# Nanobody variants against a TIGR02444 family protein

The target is a TIGR02444 family protein from Gammaproteobacteria.

Target sequence: MCADLWSFALSTYTRPGVEAACLRLQEQGADVCLLLCGAWLEQRGVGCVPERMQALQQIARPWQMQVIEPLRRVRVQWRELAQQDESLAALRERVKALELDAERQLLARLEALVLGWQAGDGVGQPQWLERLATEDAANLDPDALQQLRVEVTGT

Starting nanobody, numbered sequentially rather than by an antibody scheme: ELQLVESGGGLVQAGGSLTVSCAASGFTVSDYDMGWSRQAPGKERELVAYISDDGSTSYEDTVKGRFTISRDNAKNTLYLQMNSLKPEDTAMYYCARLGPVFRRLLYWGQGTQVTVSG

Modelled complex:
Amino acid sequence: MCADLWSFALSTYTRPGVEAACLRLQEQGADVCLLLCGAWLEQRGVGCVPERMQALQQIARPWQMQVIEPLRRVRVQWRELAQQDESLAALRERVKALELDAERQLLARLEALVLGWQAGDGVGQPQWLERLATEDAANLDPDALQQLRVEVTGT
Amino acid sequence: ELQLVESGGGLVQAGGSLTVSCAASGFTVSDYDMGWSRQAPGKERELVAYISDDGSTSYEDTVKGRFTISRDNAKNTLYLQMNSLKPEDTAMYYCARLGPVFRRLLYWGQGTQVTVSG
């Protein structure tokens, strides 16, 4: 059992099939950091209610739009240019590192928010993944979401 | 199914050379950051060679100038050419693929053993 969200996210992401499912869901508009936070809350027995979902999304959405997505866009756009420019390739590696640091920072902010939420208090529904995913994405691949559910529950 | 199969390890004399390879299936090698990691008995795994999806490379300081990572996109295969081998290079060598969201080494198969004598 992982004591912090970052360790949980890394451990979960490396399970078979989880990366592929997360990337598929991200392509459809889902926030992978938020989904991994949701999976962590499920493991802790924290109930999902609209107020809690809103609080998480108020942190996650601006950070995604203003910090992570701009860095990701630079990484993607520079790929072709970097093939022909060693100095740009070196800068692109630093952008990849910044993107990862920004993801870690988001998880730290989400963790700080949820530390006050009581496990097993009987409030709300137990399934965070499906609710968080459908809040951010209109046309989710149901197979990708089911794959993530299976690996999170260990089944 | 995503698979990485390492081969080409063996016993080699200090100062010698060896090439290990990694056949990949289930994904295209050139679309991902790839690497070689190694694990000596009683030690942590360490990434020793890295190739970006843009083709640029980097190396751990202890192997820089001696090891060369490359890929053959037509064969979907990753290589590690190891020259001037030292007994300290003795380890199990694993092919690794990094994920685009969280950069982590992913390992498939059992790796290939490189043993440097003398």

Nothing here is measured in a lab: every structure and every effect is a computed prediction.

## Round 1: glutamate in place of Asp33

The binder's Asp33, in CDR1, forms a salt bridge with target Lys96. In the glutamate variant, predicted binding is far weaker than in the starting design, which remains the running best.

No reliable bound structure emerges. Glutamate keeps the charge but adds a methylene, so the salt bridge may depend on aspartate's shorter reach.

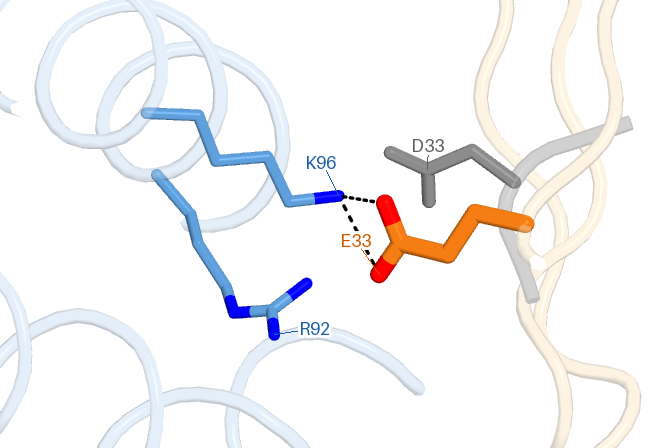
Glutamate (orange) in place of Asp33 (gray), with target Arg92 and Lys96 in blue. In every panel, a dashed line is a polar contact in that particular model; the text follows the consensus of the predictions, so the two can differ.

## Round 2: lysine in place of Gly99, tyrosine in place of Pro100

In the binder's CDR3, Gly99 grazes target Glu19 and Pro100 rests on target Leu23. The pair is predicted to reduce affinity sharply and is dropped.

Lys99 lies against target Glu19, while Tyr100 meets target Arg75 and Lys96 instead of Leu23. Replacing a flexible glycine and a rigid proline probably reshapes the loop, though neither change can be blamed alone.

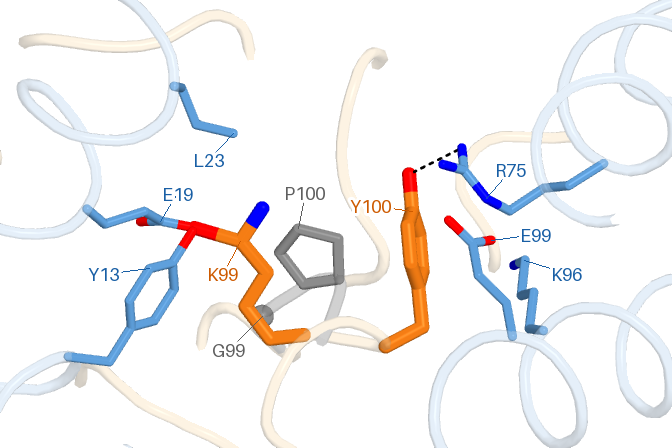
Lysine in place of Gly99 and tyrosine in place of Pro100, with the old binder overlaid on the new pose near target Glu19, Leu23, Arg75 and Lys96.

## Round 3: asparagine in place of Asp31

The binder's Asp31, in CDR1, only brushes target Arg79. The prediction for asparagine is about the same, and the running best keeps aspartate.

Asn31 touches Arg79 just as lightly, suggesting that this charge matters little. Elsewhere, binder Arg103 loses its salt bridge to target Glu93 with no evident net cost.

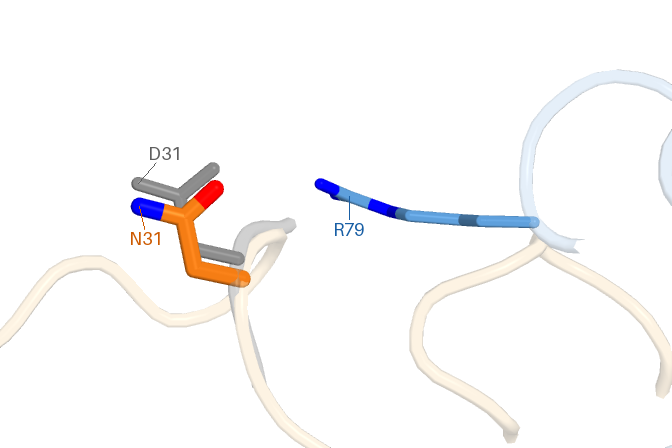
Asparagine in place of Asp31, beside target Arg79.

## Round 4: glycine in place of Val101

The binder's Val101, in CDR3, sits against target Tyr13. With glycine, predicted binding is reduced, so valine stays.

Gly101 only skims target Leu100 and Glu103, and binder Pro100 shifts from target Leu23 to Arg75. Valine likely supplies hydrophobic surface and steadies the loop.

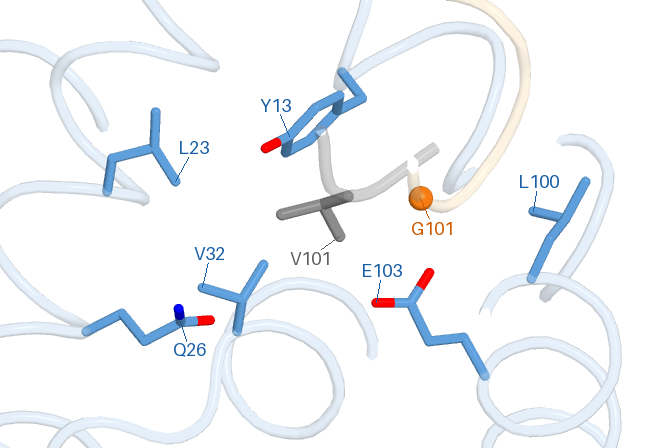
Glycine in place of Val101, with target Tyr13, Leu23, Leu100 and Glu103.

## Round 5: serine in place of Asp53, isoleucine in place of Leu106

The binder's Asp53, in CDR2, forms salt bridges with target Arg79, Arg92 and Lys96, plus a backbone hydrogen bond with Arg79. Leu106, in CDR3, contacts target Thr14. This variant is expected to bind far more weakly than the running best and is set aside.

Its placement on the target is uncertain. Losing a negative charge among three basic residues is the likelier cause, but the changes are not separated.

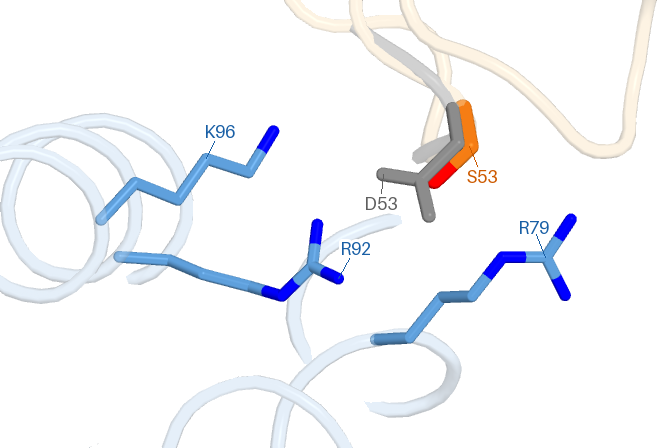
Serine in place of Asp53, overlaid on the earlier pose with target Arg79, Arg92 and Lys96.

## Round 6: tyrosine in place of Ser52

The binder's Ser52, in CDR2, hydrogen-bonds to target Glu93 and Lys96. Tyrosine is classed as a large loss of predicted affinity, and serine stays.

No dependable complex results. Both residues carry a hydroxyl, but the ring probably crowds the site and holds that group too far out.

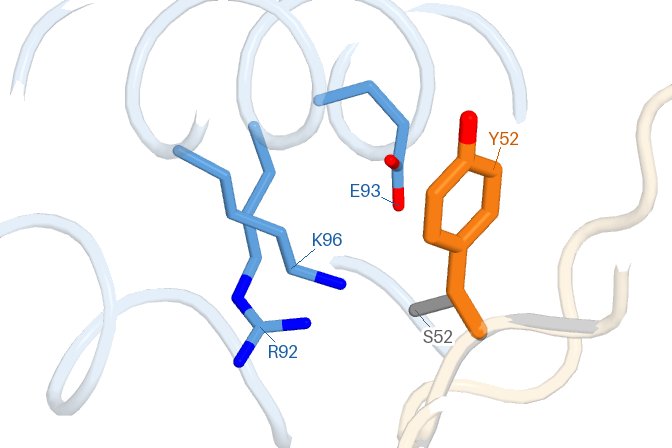
Tyrosine in place of Ser52, overlaid on the earlier pose with target Arg92, Glu93 and Lys96.

## Round 7: serine in place of Asp53, lysine in place of Arg104

The binder's Asp53 bridges the target's three basic residues, while Arg104, in CDR3, leans on target Leu10. The computed call is far worse, and neither change is kept.

The bound structure is unresolved. Lysine preserves the charge at 104, and the resemblance to round 5 points toward the shared Ser53 without proving it responsible.

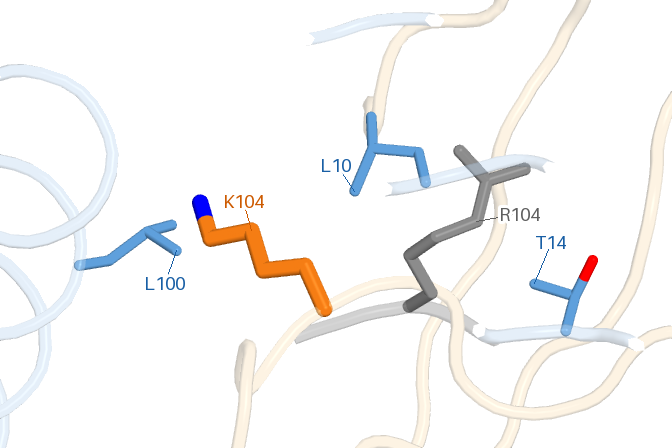
Lysine in place of Arg104, with target Leu10, Thr14 and Leu100.

## Round 8: valine in place of Phe102

The binder's Phe102, in CDR3, nestles among target Trp6, Leu10, Tyr13, Leu36 and Leu107. Following the change to valine, modelled binding falls, so phenylalanine stays.

Of those partners, Val102 retains only Tyr13. It is hydrophobic but apparently too small to fill this pocket between helices.

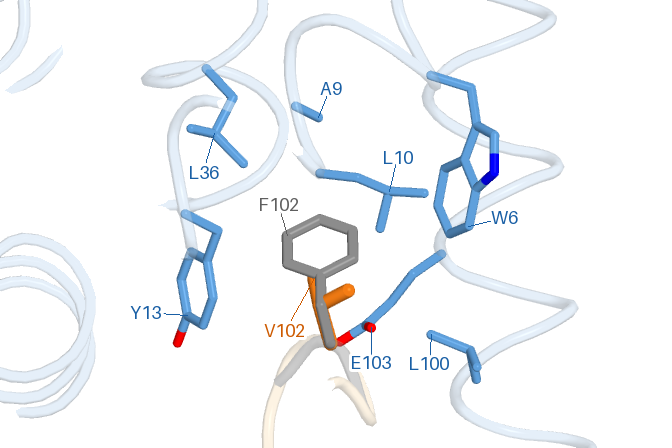
Valine in place of Phe102, with target Trp6, Leu10, Tyr13 and Leu36.

## Round 9: proline in place of Asp33

The binder's Asp33 pairs with target Lys96. In the proline variant, predicted binding is much weaker than in the running best, which stands.

There is no trustworthy pose to inspect. Proline removes the charge and constrains the backbone; taken with round 1, this suggests that the site needs both aspartate's charge and its geometry.

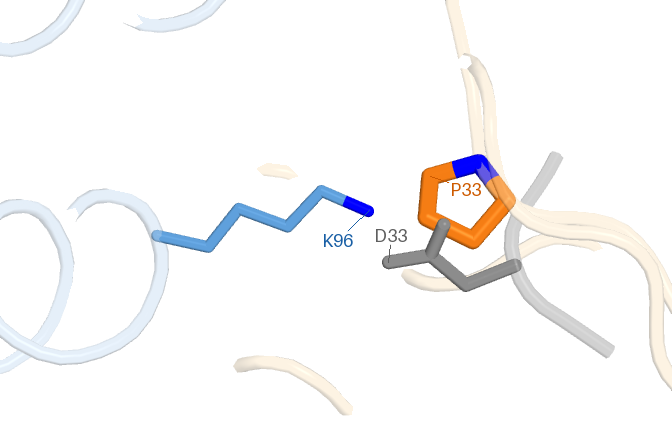
Proline in place of Asp33, beside target Lys96.

## Round 10: alanine in place of Arg104

The binder's Arg104 lies against target Leu10. Alanine is predicted to enhance affinity, and this variant becomes the running best.

Ala104 makes only glancing contact with target Leu100, and binder Arg103 loses its salt bridge to target Glu93. The contacts do not explain the gain, though removing a bulky, charged group from beside leucines may help.

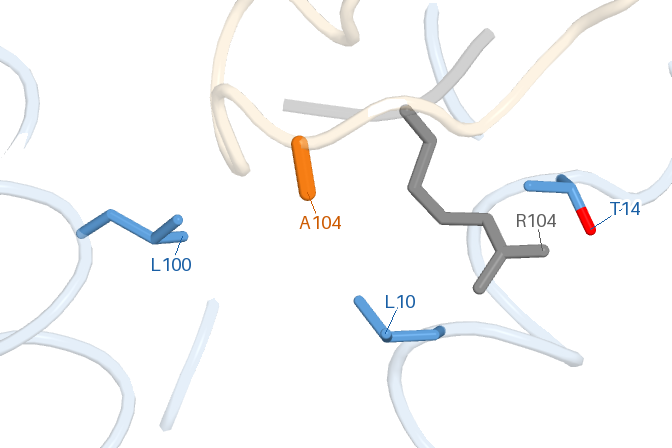
Alanine in place of Arg104, with target Leu10, Thr14 and Leu100.

## Round 11: leucine in place of Tyr107

The binder's Tyr107, at the end of CDR3, has no consistent contact with the target. For leucine, the prediction is far worse, and tyrosine is retained.

The variant cannot be placed reliably, and no lost contact accounts for that. The ring may support CDR3 from within the nanobody.

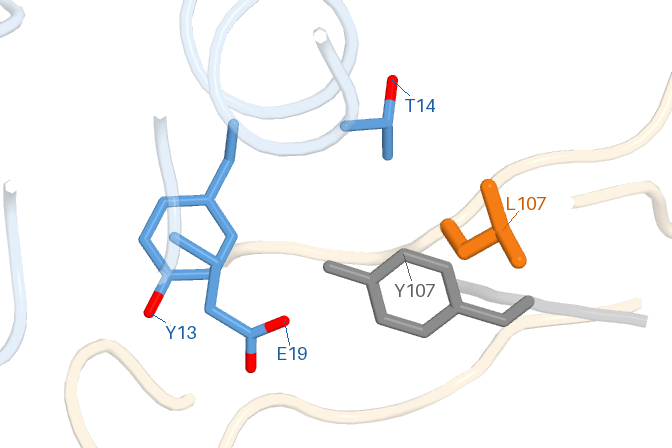
Leucine in place of Tyr107, with target Tyr13, Thr14 and Glu19.

## Round 12: tyrosine in place of Asp53

The binder's Asp53 still pairs with target Arg79, Arg92 and Lys96. With tyrosine, expected binding is greatly reduced, and the change is discarded.

No clear binding mode appears. This single change supports the reading of rounds 5 and 7: the basic cluster seems to need a carboxylate, which neither serine nor tyrosine offers.

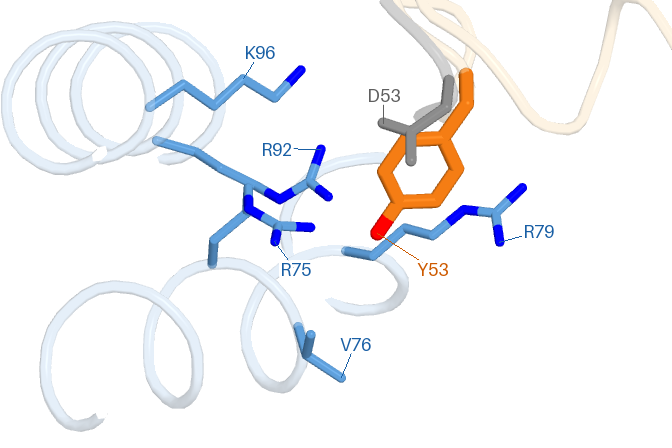
Tyrosine in place of Asp53, overlaid on the earlier pose with target Arg75, Arg79, Arg92 and Lys96.

## Round 13: arginine in place of Ser52, lysine in place of Arg97

The binder's Ser52 hydrogen-bonds to target Glu93 and Lys96, and Arg97, in CDR3, forms a salt bridge with target Glu19. The variant is modelled as binding far more weakly than the running best and is not kept.

Its contacts cannot be read with confidence. Arginine may crowd position 52, as tyrosine seemed to, while the shorter Lys97 may reach Glu19 poorly. Either could be responsible.

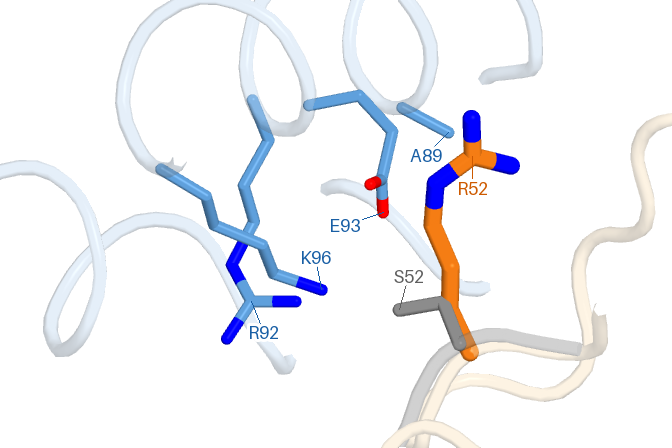
Arginine in place of Ser52, overlaid on the earlier pose with target Ala89, Arg92, Glu93 and Lys96.

## Round 14: glutamine in place of Pro100, isoleucine in place of Ala104

In the running best, Pro100 contacts target Glu19 and Leu23, and Ala104 just reaches target Leu100. The pair is classed as raising predicted affinity, and both changes are carried forward.

Gln100 keeps the Leu23 contact and makes backbone hydrogen bonds with target Tyr13 and Glu19. Ile104 presses against target Tyr13 and Leu100. Between them, binder Val101 gains target Cys22 and Gln26, while binder Phe102 gains a backbone hydrogen bond with target Tyr13 but loses Trp6, Leu10 and Leu107. A backbone freed from proline and added hydrophobic surface could each help; their shares are unknown.

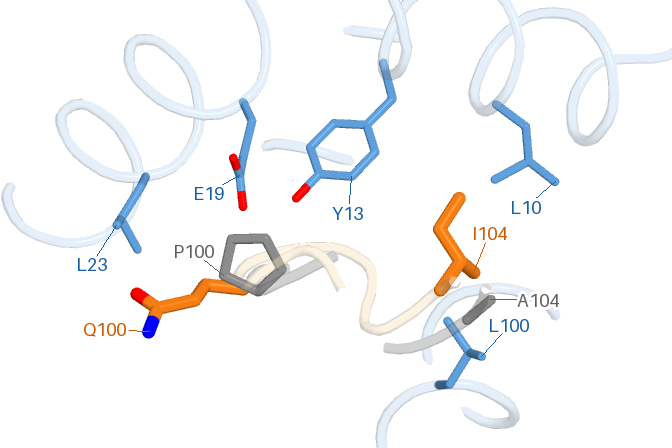
Glutamine in place of Pro100 and isoleucine in place of Ala104, with target Tyr13, Glu19, Leu23 and Leu100.

## Round 15: proline in place of Arg103

The binder's Arg103, in CDR3, lies against target Arg75 and Lys96, both also positive. The computed verdict on proline is far worse, so arginine stays.

No convincing complex is obtained. Any relief of repulsion is probably outweighed by proline's constraint on the backbone next to binder Phe102, or by lost packing.

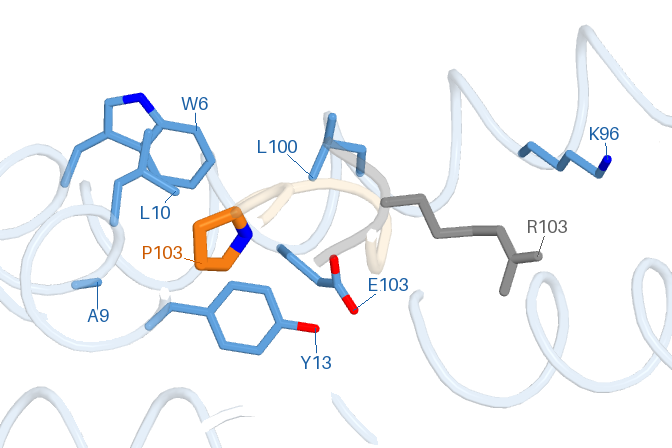
Proline in place of Arg103, overlaid on the earlier pose with target Tyr13, Lys96, Leu100 and Glu103.

## Round 16: serine in place of Leu98

The binder's Leu98, in CDR3, has only marginal contact with target Glu19. Following the change to serine, predicted binding is enhanced, making this the running best.

Ser98 remains at the fringe of Glu19. Elsewhere, binder Phe102 regains target Trp6 and Leu10 while losing its hydrogen bond with Tyr13. The benefit is probably indirect, with the loop seating that ring more fully.

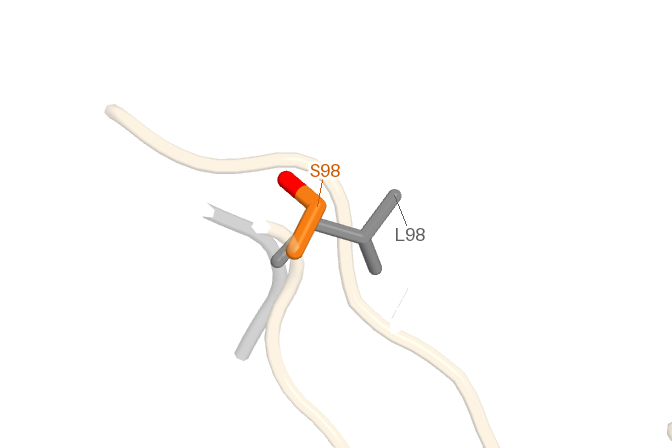
Serine in place of Leu98, with no target residue close enough to be drawn.

## The overall best design

The best design carries serine in place of Leu98, glutamine in place of Pro100 and isoleucine in place of Arg104. It is predicted to bind far better than the start, and its interface is modelled with confidence.

Final sequence: ELQLVESGGGLVQAGGSLTVSCAASGFTVSDYDMGWSRQAPGKERELVAYISDDGSTSYEDTVKGRFTISRDNAKNTLYLQMNSLKPEDTAMYYCARSGQVFRILLYWGQGTQVTVSG

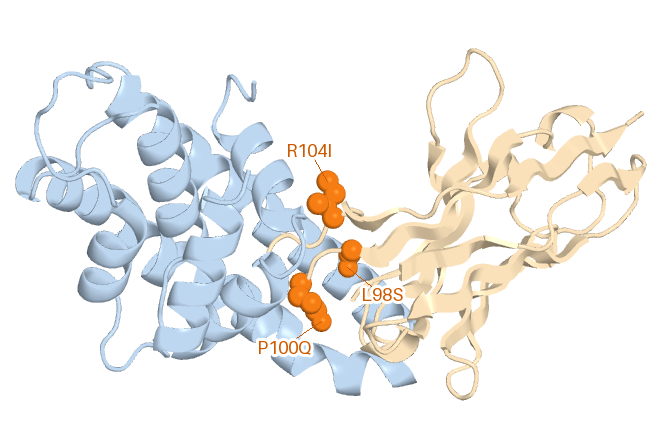
The final complex, with the target pale blue, the binder pale orange and side chains that differ from the start as orange spheres.

## What the target wants from a binder

The predictions favor short, polar side chains facing the target's charged patch of Arg79, Arg92, Glu93 and Lys96. On the binder, that means aspartate at 33 and 53 and serine at 52. Binder Tyr50 and Asp54 join this network but are untested, and Arg97, which pairs with target Glu19, is never changed alone.

At the hydrophobic patch around target Tyr13, they favor a large aromatic at binder position 102 and valine at 101. Gln100 and Ile104 are favored as a pair, along with a small, polar residue at 98. Tyr107, which finally rests on target Thr14 and Glu19, is worth keeping.

The predictions argue against lengthening binder Asp33, neutralizing Asp53, adding bulk at 52, shrinking Val101 or Phe102, keeping arginine at 104, combining Lys99 with Tyr100, and putting proline at 33 or 103.